Engineer: The target is a bacterial DsrE/DsrF-like family protein.

Target sequence: MTDPITFTRHATILSSNIMQDTAILFTNEGLGQADRALRLKLAENFLLTLVENDTPPKSILFYGDGVKLCIVGSNCIDALLLLQEAGVPLILCRTCLEYYGLIDRVVVGQIGNMLQITEAMKSAGKVITV

Starting nanobody, numbered sequentially along the chain: QVQLQESGGGLVQPGGSLRLSCAASGSNFRITINGWYRQAPGKQREQVATIGRRGKINYADSVKGRFTISRDNAKNTVYLQMNSLKPEDTAVYYCNAILADSSGDFTLSWGQGTQVTVSS

Predicted complex (target, then binder):
Amino acid sequence: MTDPITFTRHATILSSNIMQDTAILFTNEGLGQADRALRLKLAENFLLTLVENDTPPKSILFYGDGVKLCIVGSNCIDALLLLQEAGVPLILCRTCLEYYGLIDRVVVGQIGNMLQITEAMKSAGKVITV
Amino acid sequence: QVQLQESGGGLVQPGGSLRLSCAASGSNFRITINGWYRQAPGKQREQVATIGRRGKINYADSVKGRFTISRDNAKNTVYLQMNSLKPEDTAVYYCNAILADSSGDFTLSWGQGTQVTVSS
């Protein structure tokens, strides 16, 4: 006997909300490998897709150039704020921010350390680098 | 072209009420209004109240019990009923929306804002 959730979402019930066990990792300023303007456009689009489809990930992690998405002036700030308000932890690498001199320019997310980032990766069922 | 228009702001005494409206118009886009945000002078913009596509509502702690968000899908309009207003509610209130074009790209759009002033 199928429960109401299974019947309503027959094709995806067991895999629905797999994003809830997924950590998203940004290692670049943007999504993927491309010209900077395109990478940034794709990053905003990706994040807004998560908001629009109500598929928040377990966490979003940032190190390397990825921390630059969370500073003043980034085109991703509003989308990231929507995800943060939806309860998604956003964890930024302090070492990276210090290296770039960006600590005081962070406007979304929490500044963490590599232990916290590693623990978030280990506790997720899947880690996707975008 | 997509236009988001806030209305309903104004000057009100503490304890008073206002009702804000955010209406979206435009062609060639699917428009989802997320809710209400505010920005006081010298402060960062903050979320006030949101209503998800499936009706999930979130409020900032500072407005819970005083503000009520609602949506009229037929009019593509989102409302914010603000009761028991306090001087600290003084701000420009904005709505925003996610726009989906026919090619599947999403962008975020903001309204122009409406001033709410609460002063004795």
């Amino acid at each position: 006997m199928t429960d109401p959730i299974t019947f309503t979402r027959h094709a995806t019930i067991l895999s629905s909300n797999i994003m809830q066990d997924t950590a998203i990792l940004f290692t670049n300023e943007g999504l993927g490998q491309a010209d900077r303007a395109l990478r940034l456009k794709l990053a905003e689009n990706f994040l807004l897709t998560l908001v629009e489809n109500d598929t928040p990930p377990k966490s979003i992690l940032f190190y390397g150039d990825g921390v630059k998405l969370c500073i003043v002036g980034s085109n991703c700030i509003d989308a990231l704020l929507l995800l943060q308000e939806a309860g998604v932890p956003l964890i930024l690498c302090r070492t990276c921010l210090e290296y770039y001199g960006l600590i005081d320019r962070v406007v979304v997310g929490q500044i963490g350390n590599m232990l916290q980032i590693t623990e978030a990766m280990k506790s997720a069922g899947k880690v996707i680098t975008v | 072209q997509v236009q988001l228009q806030e209305s309903g702001g104004g000057l009100v005494q503490p304890g008073g009420s206002l009702r804000l409206s955010c209406a979206a118009s435009g062609s060639n886009f699917r428009i989802t209004i997320n809710g209400w945000y505010r920005q006081a002078p010298g402060k960062q913009r903050e979320q006030v109240a949101t209503i998800g596509r499936r009706g999930k509502i979130n409020y900032a702690d500072s407005v819970k019990g005083r503000f009520t968000i609602s949506r009229d899908n037929a009019k593509n309009t989102v409302y914010l009923q603000m009761n028991s207003l306090k001087p600290e509610d003084t701000a420009v209130y904005y709505c925003n929306a996610i726009l989906a074009d026919s090619s599947g790209d999403f962008t975020l759009s903001w309204g122009q804002g409406t001033q709410v002033t609460v002063s004795s």

Analyst: All structures and outcomes here are computed predictions, with no experimental check behind them.

Engineer: The first step is R54Q, in the binder's CDR2. What does it do?

Analyst: The prediction is essentially unchanged. Arginine only grazes the target's loop residue D54, and glutamine does the same, so the positive charge seems to contribute little in this design. The starting sequence remains the reference.

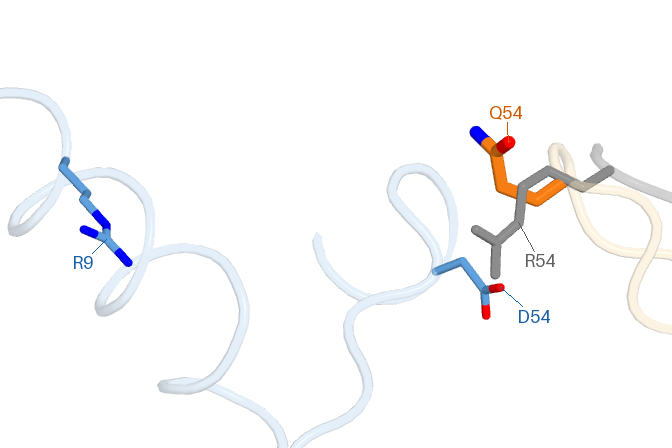
Binder substitution R54Q near target R9 and D54, with the old side chain gray, the new one orange and target residues blue. Each close-up shows one of several predicted models, with close polar atoms joined by dashes; a bond that most other predictions lack is treated as absent in the text.

Engineer: What about G52N/F106Y, in CDR2 and CDR3?

Analyst: That is a predicted gain, and the pair becomes the reference. Glycine had no steady contact, whereas the binder's new N52 hydrogen-bonds to target D54. Y106 keeps phenylalanine's backbone hydrogen bond to target N45 and its packing on L48, T49 and E52, but stops packing against N45. Binder W110 also loses its hydrogen bond to target D78. An amide suits an acidic partner such as D54, though neither substitution can take the credit alone.

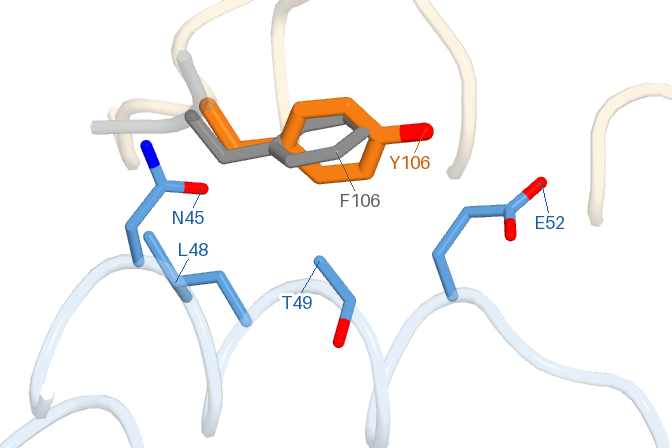
Binder substitution F106Y with target N45, L48, T49 and E52.

Engineer: How does L99T in CDR3 fare?

Analyst: It is computed to be strongly favorable and is carried forward. Neither leucine nor threonine makes steady contact with the target, but binder R54 gains a hydrogen bond to the backbone of target E52. The smaller, branched threonine may change how CDR3 settles, although the contacts alone don't explain a gain this large.

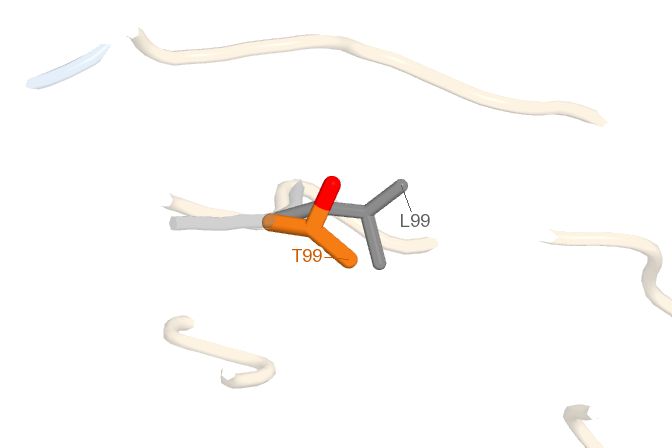
Binder substitution L99T, with no target residue near enough to draw.

Engineer: And I98V, right beside it?

Analyst: A large predicted loss. Isoleucine lies against L48 and V51 on a target helix, while valine, one carbon shorter, reaches only L48. Binder I33 picks up V51, but binder N52 and R54 both lose their hydrogen bonds to the target's E52 backbone, and binder Q47 leaves target A86. Filling this hydrophobic patch probably helps seat the neighboring loops.

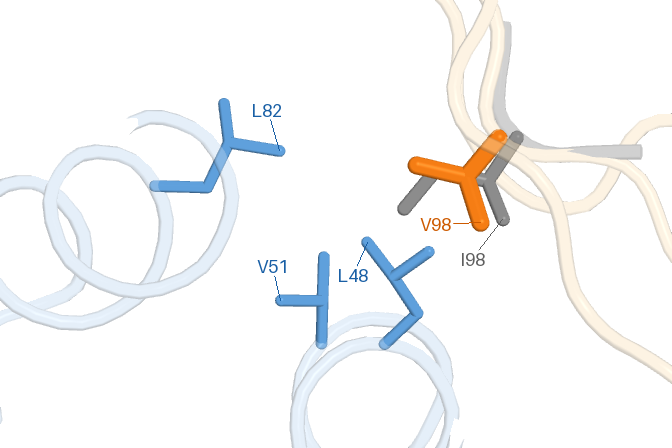
Binder substitution I98V with target L48, V51 and L82.

Engineer: What happens with T32K in CDR1?

Analyst: It is computed to be neutral, so the reference stands. Lysine rests against target E52 just as threonine does, without forming the salt bridge their charges might suggest. Elsewhere, binder R54 stops packing on target D54.

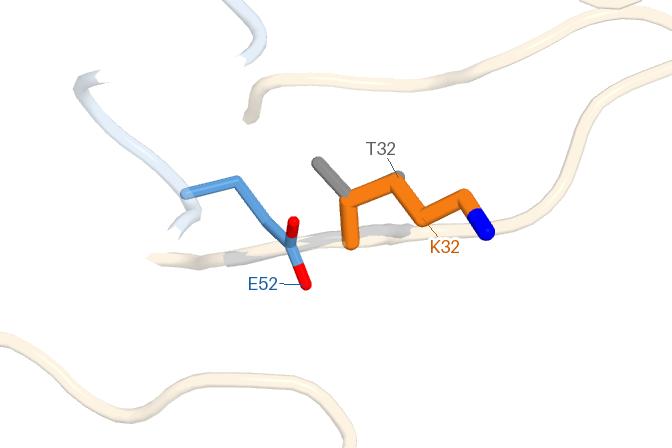
Binder substitution T32K with target E52.

Engineer: Back in CDR3, what does Y106D do?

Analyst: This one is computed to be unfavorable. Aspartate keeps the backbone hydrogen bond to target N45 and the contact with L48, but trades tyrosine's packing on T49 for a hydrogen bond. A small charged group is probably a poor replacement for a broad ring covering the helix.

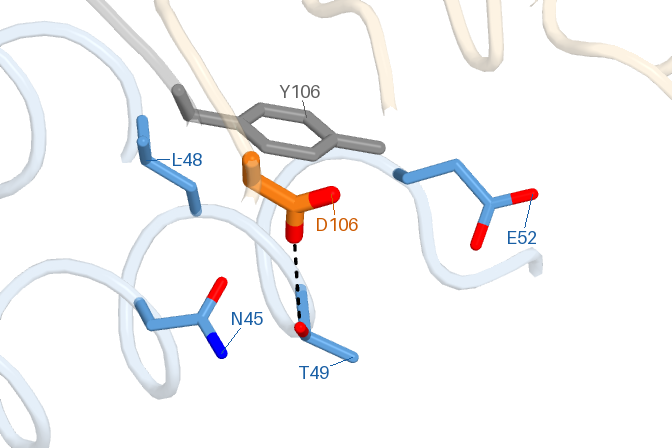
Binder substitution Y106D with target N45, L48, T49 and E52.

Engineer: Next is K56N/L108D, spanning CDR2 and CDR3.

Analyst: The predicted loss is large, and the binder no longer finds a reliable placement. In the reference, K56 lies against target D54 and hydrogen-bonds to its backbone, while L108 sits on target D78 and L82. An aspartate there would bring negative charge beside D78 and remove hydrophobic cover from L82. That is a plausible cause, but this pair can't separate the two substitutions.

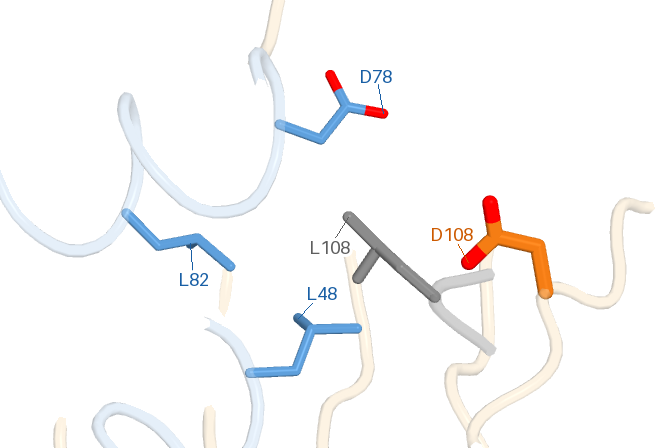
Binder substitution L108D with target L48, D78 and L82.

Engineer: And K56Y/L108V at the same positions?

Analyst: Also strongly unfavorable in the computation, with the binding arrangement left uncertain. Valine is hydrophobic but may be too short to reach target D78 and L82 as leucine does. Tyrosine also removes the positive charge beside target D54, so either substitution could be responsible.

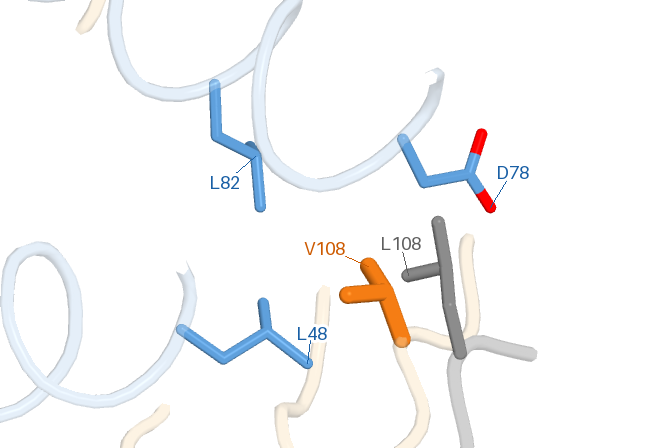
Binder substitution L108V with target L48, D78 and L82.

Engineer: What comes of T32K/A100V, in CDR1 and CDR3?

Analyst: The pair gives a predicted loss. K32 still rests on target E52, and neither alanine nor valine at binder position 100 makes steady contact. Yet binder N52 and R54 lose their hydrogen bonds to the E52 backbone, and binder Q47 comes off target A86. Since T32K alone is neutral, suspicion falls on A100V or the combination, perhaps through a change in loop shape.

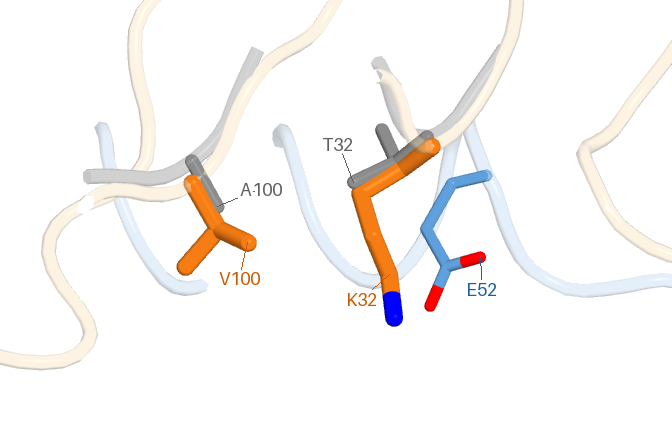
Binder substitutions T32K/A100V with target E52.

Engineer: How about I98F/Y106F, both in CDR3?

Analyst: That is computed to be strongly unfavorable, and the binder shifts on the target. F98 touches target L48 and L82 instead of L48 and V51. F106 leaves target T49, packs on N45 and L48, and makes backbone hydrogen bonds to K41 and N45.

Binder R30 gains a salt bridge to target E52, binder R54 bonds to the target's N53 backbone, and binder I33 moves from E52 to V51. Meanwhile, framework Y37 loses target L82 and E85. Phenylalanine at 106 is tolerated in the starting design, so the bulky ring at 98 is the likelier cause, though it isn't tested alone.

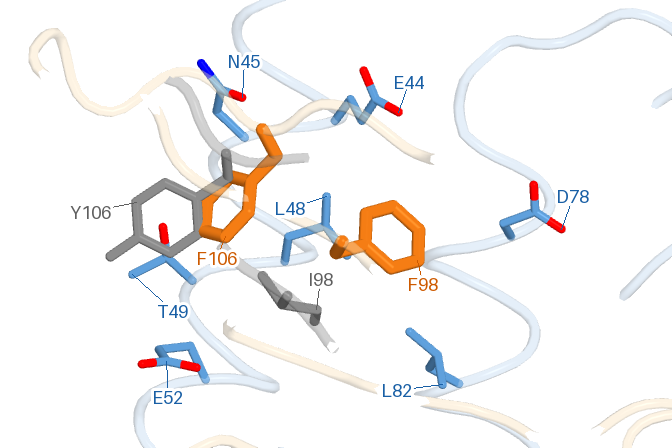
Binder substitutions I98F/Y106F with target E44, N45, L48, T49, E52, D78 and L82.

Engineer: What does L108A do by itself?

Analyst: It brings a large predicted loss and leaves no dependable model of the complex. Alanine's methyl group presumably cannot fill the space leucine occupies against target D78 and L82. Losing this leucine is enough on its own, so it could also account for the two earlier pairs that replaced it.

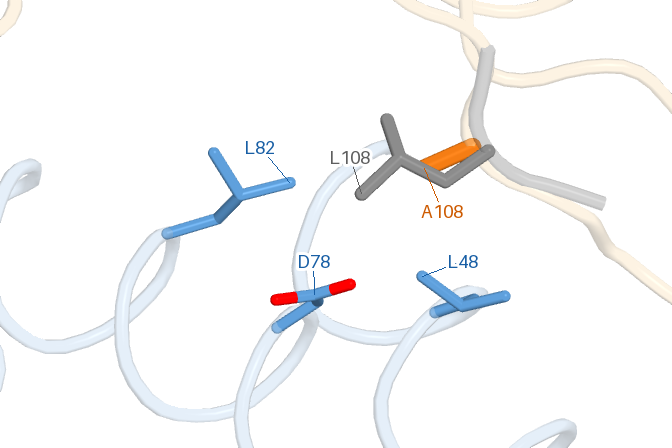
Binder substitution L108A, overlaid on the earlier design's pose, with target L48, D78 and L82.

Engineer: And K56H by itself?

Analyst: No appreciable change is predicted, and the reference keeps lysine. Histidine still lies against target D54 but lacks the hydrogen bond to its backbone. That bond appears dispensable, at least while the packing remains.

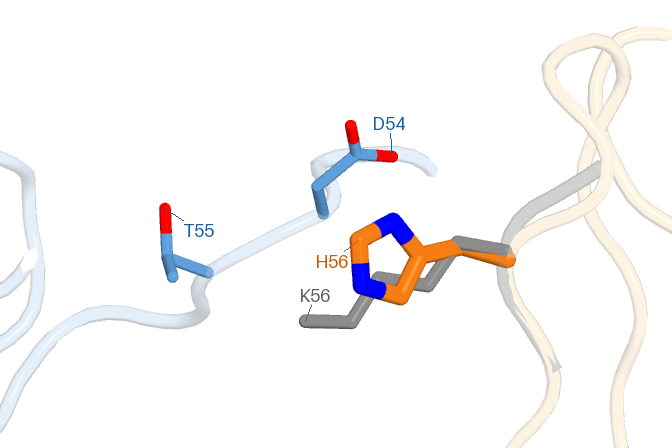
Binder substitution K56H with target D54 and T55.

Engineer: What about D105K in CDR3?

Analyst: The computation finds it strongly unfavorable, with no convincing placement for the binder. Aspartate forms a salt bridge with target K41 and a hydrogen bond with N45. Lysine would remove that charge pair and set two positive groups together, which likely undoes the attachment at this end of the helix.

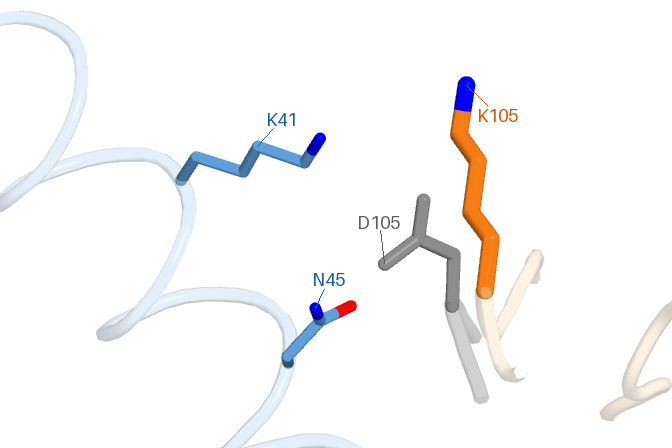
Binder substitution D105K, overlaid on the earlier design's pose, with target K41 and N45.

Engineer: The next step combines K56Q in CDR2 with N96M at the base of CDR3.

Analyst: Together they produce a large predicted loss. Glutamine only brushes target D54, giving up lysine's packing and hydrogen bond, while methionine touches target L82 as lightly as asparagine did. In the framework, W110 gains packing and a hydrogen bond with target D78, but binder Y37 and R45 lose their packing and salt bridge, respectively, with target E85. Binder Q47 also leaves target A86. The framework seems to sit differently, though the blame can't be assigned to one substitution.

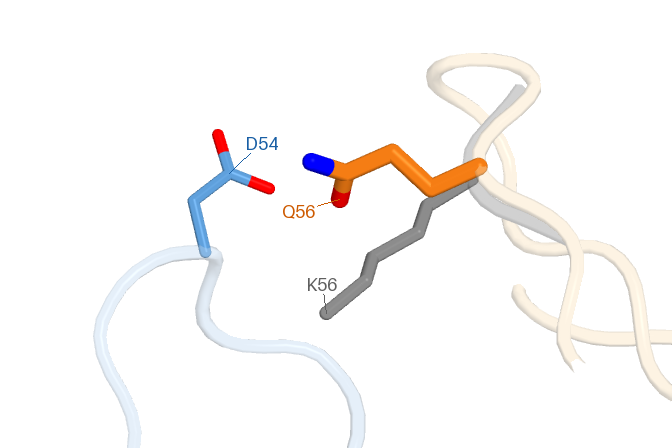
Binder substitution K56Q with target D54, showing the old binder overlaid on the new pose.

Engineer: How does K56E alone turn out?

Analyst: It is computed to be strongly unfavorable. Glutamate still packs against target D54, but now two negative charges are close together. Binder N52 loses its hydrogen bonds to both D54 and the target's E52 backbone, and binder Q47 loses target A86. Because histidine is tolerated here, repulsion is a better explanation than the mere absence of lysine.

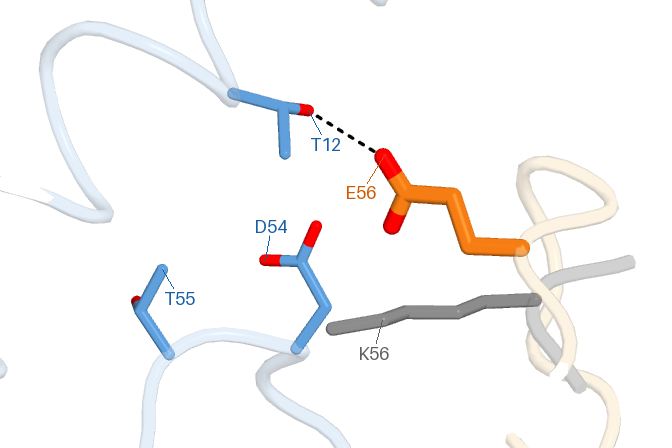
Binder substitution K56E with target T12, D54 and T55.

Engineer: What is the effect of T32L in CDR1?

Analyst: A predicted loss. Leucine contacts target E52 as threonine does, but binder N52 loses its hydrogen bond to the E52 backbone, and binder Q47 parts from target E85 and A86. With threonine and lysine both acceptable, this acidic neighbor may prefer a side chain with a polar group. The direct contact doesn't settle that.

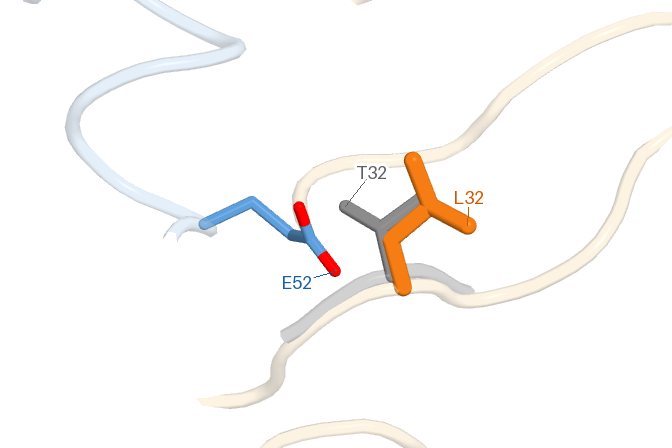
Binder substitution T32L with target E52.

Engineer: And I33Y, one position along?

Analyst: This is a predicted gain and becomes the reference. Isoleucine touches only target E52, whereas tyrosine spans V51 and E52. Binder Y106 also gains packing on E52, although binder Q47 lets go of target A86. The wider ring probably covers the end of this helix more fully.

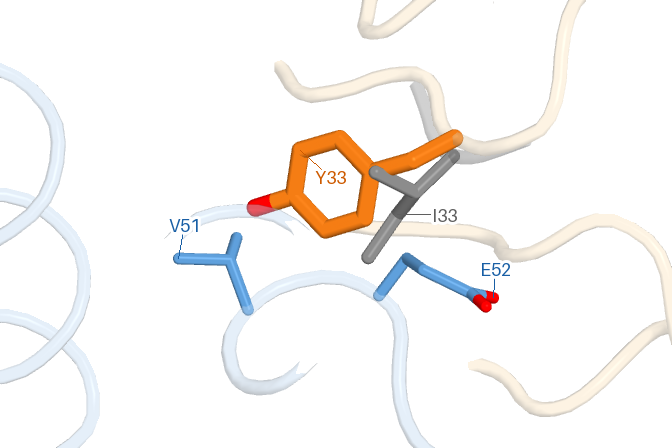
Binder substitution I33Y with target V51 and E52.

Engineer: Which design is best overall?

Analyst: The one carrying I33Y/G52N/L99T/F106Y. It shows a large predicted gain over the start, and its interface is modelled with confidence.

Final sequence: QVQLQESGGGLVQPGGSLRLSCAASGSNFRITYNGWYRQAPGKQREQVATINRRGKINYADSVKGRFTISRDNAKNTVYLQMNSLKPEDTAVYYCNAITADSSGDYTLSWGQGTQVTVSS

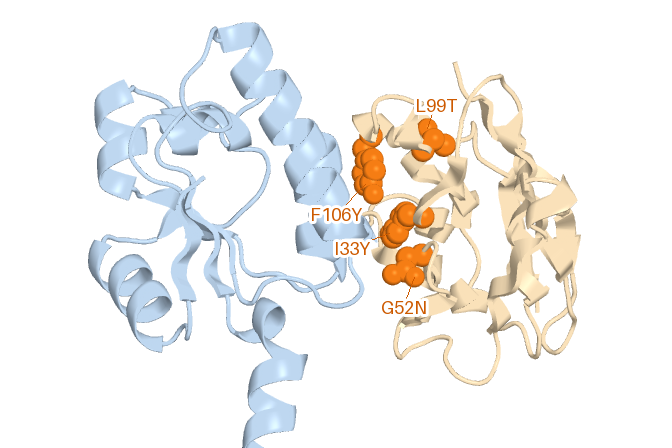
The whole final complex, with the target pale blue, the binder pale orange and side chains that differ from the start as orange spheres.

Engineer: So what does this target want from a binder?

Analyst: The predictions favor well-fitted hydrophobic side chains on the target's L48, V51 and L82, with complementary polar groups around them. On the binder, that means isoleucine at 98, leucine at 108 and aromatic rings at 33 and 106. Threonine is preferred over leucine at 99, despite making no steady contact.

At one edge, binder D105 pairs with target K41 and N45. At the other, the target's acidic E52 and D54 are met by hydrogen-bond donors and positive charges from binder N52, R53, R54 and K56, with histidine also acceptable at 56. The binder's framework covers target L82 and E85 through Y37, R45, Q47 and W110.

The predictions disfavor shortening binder residues 98 or 108, putting aspartate at 106 or leucine at 32, and above all placing like charges together, as with lysine at 105 or glutamate at 56.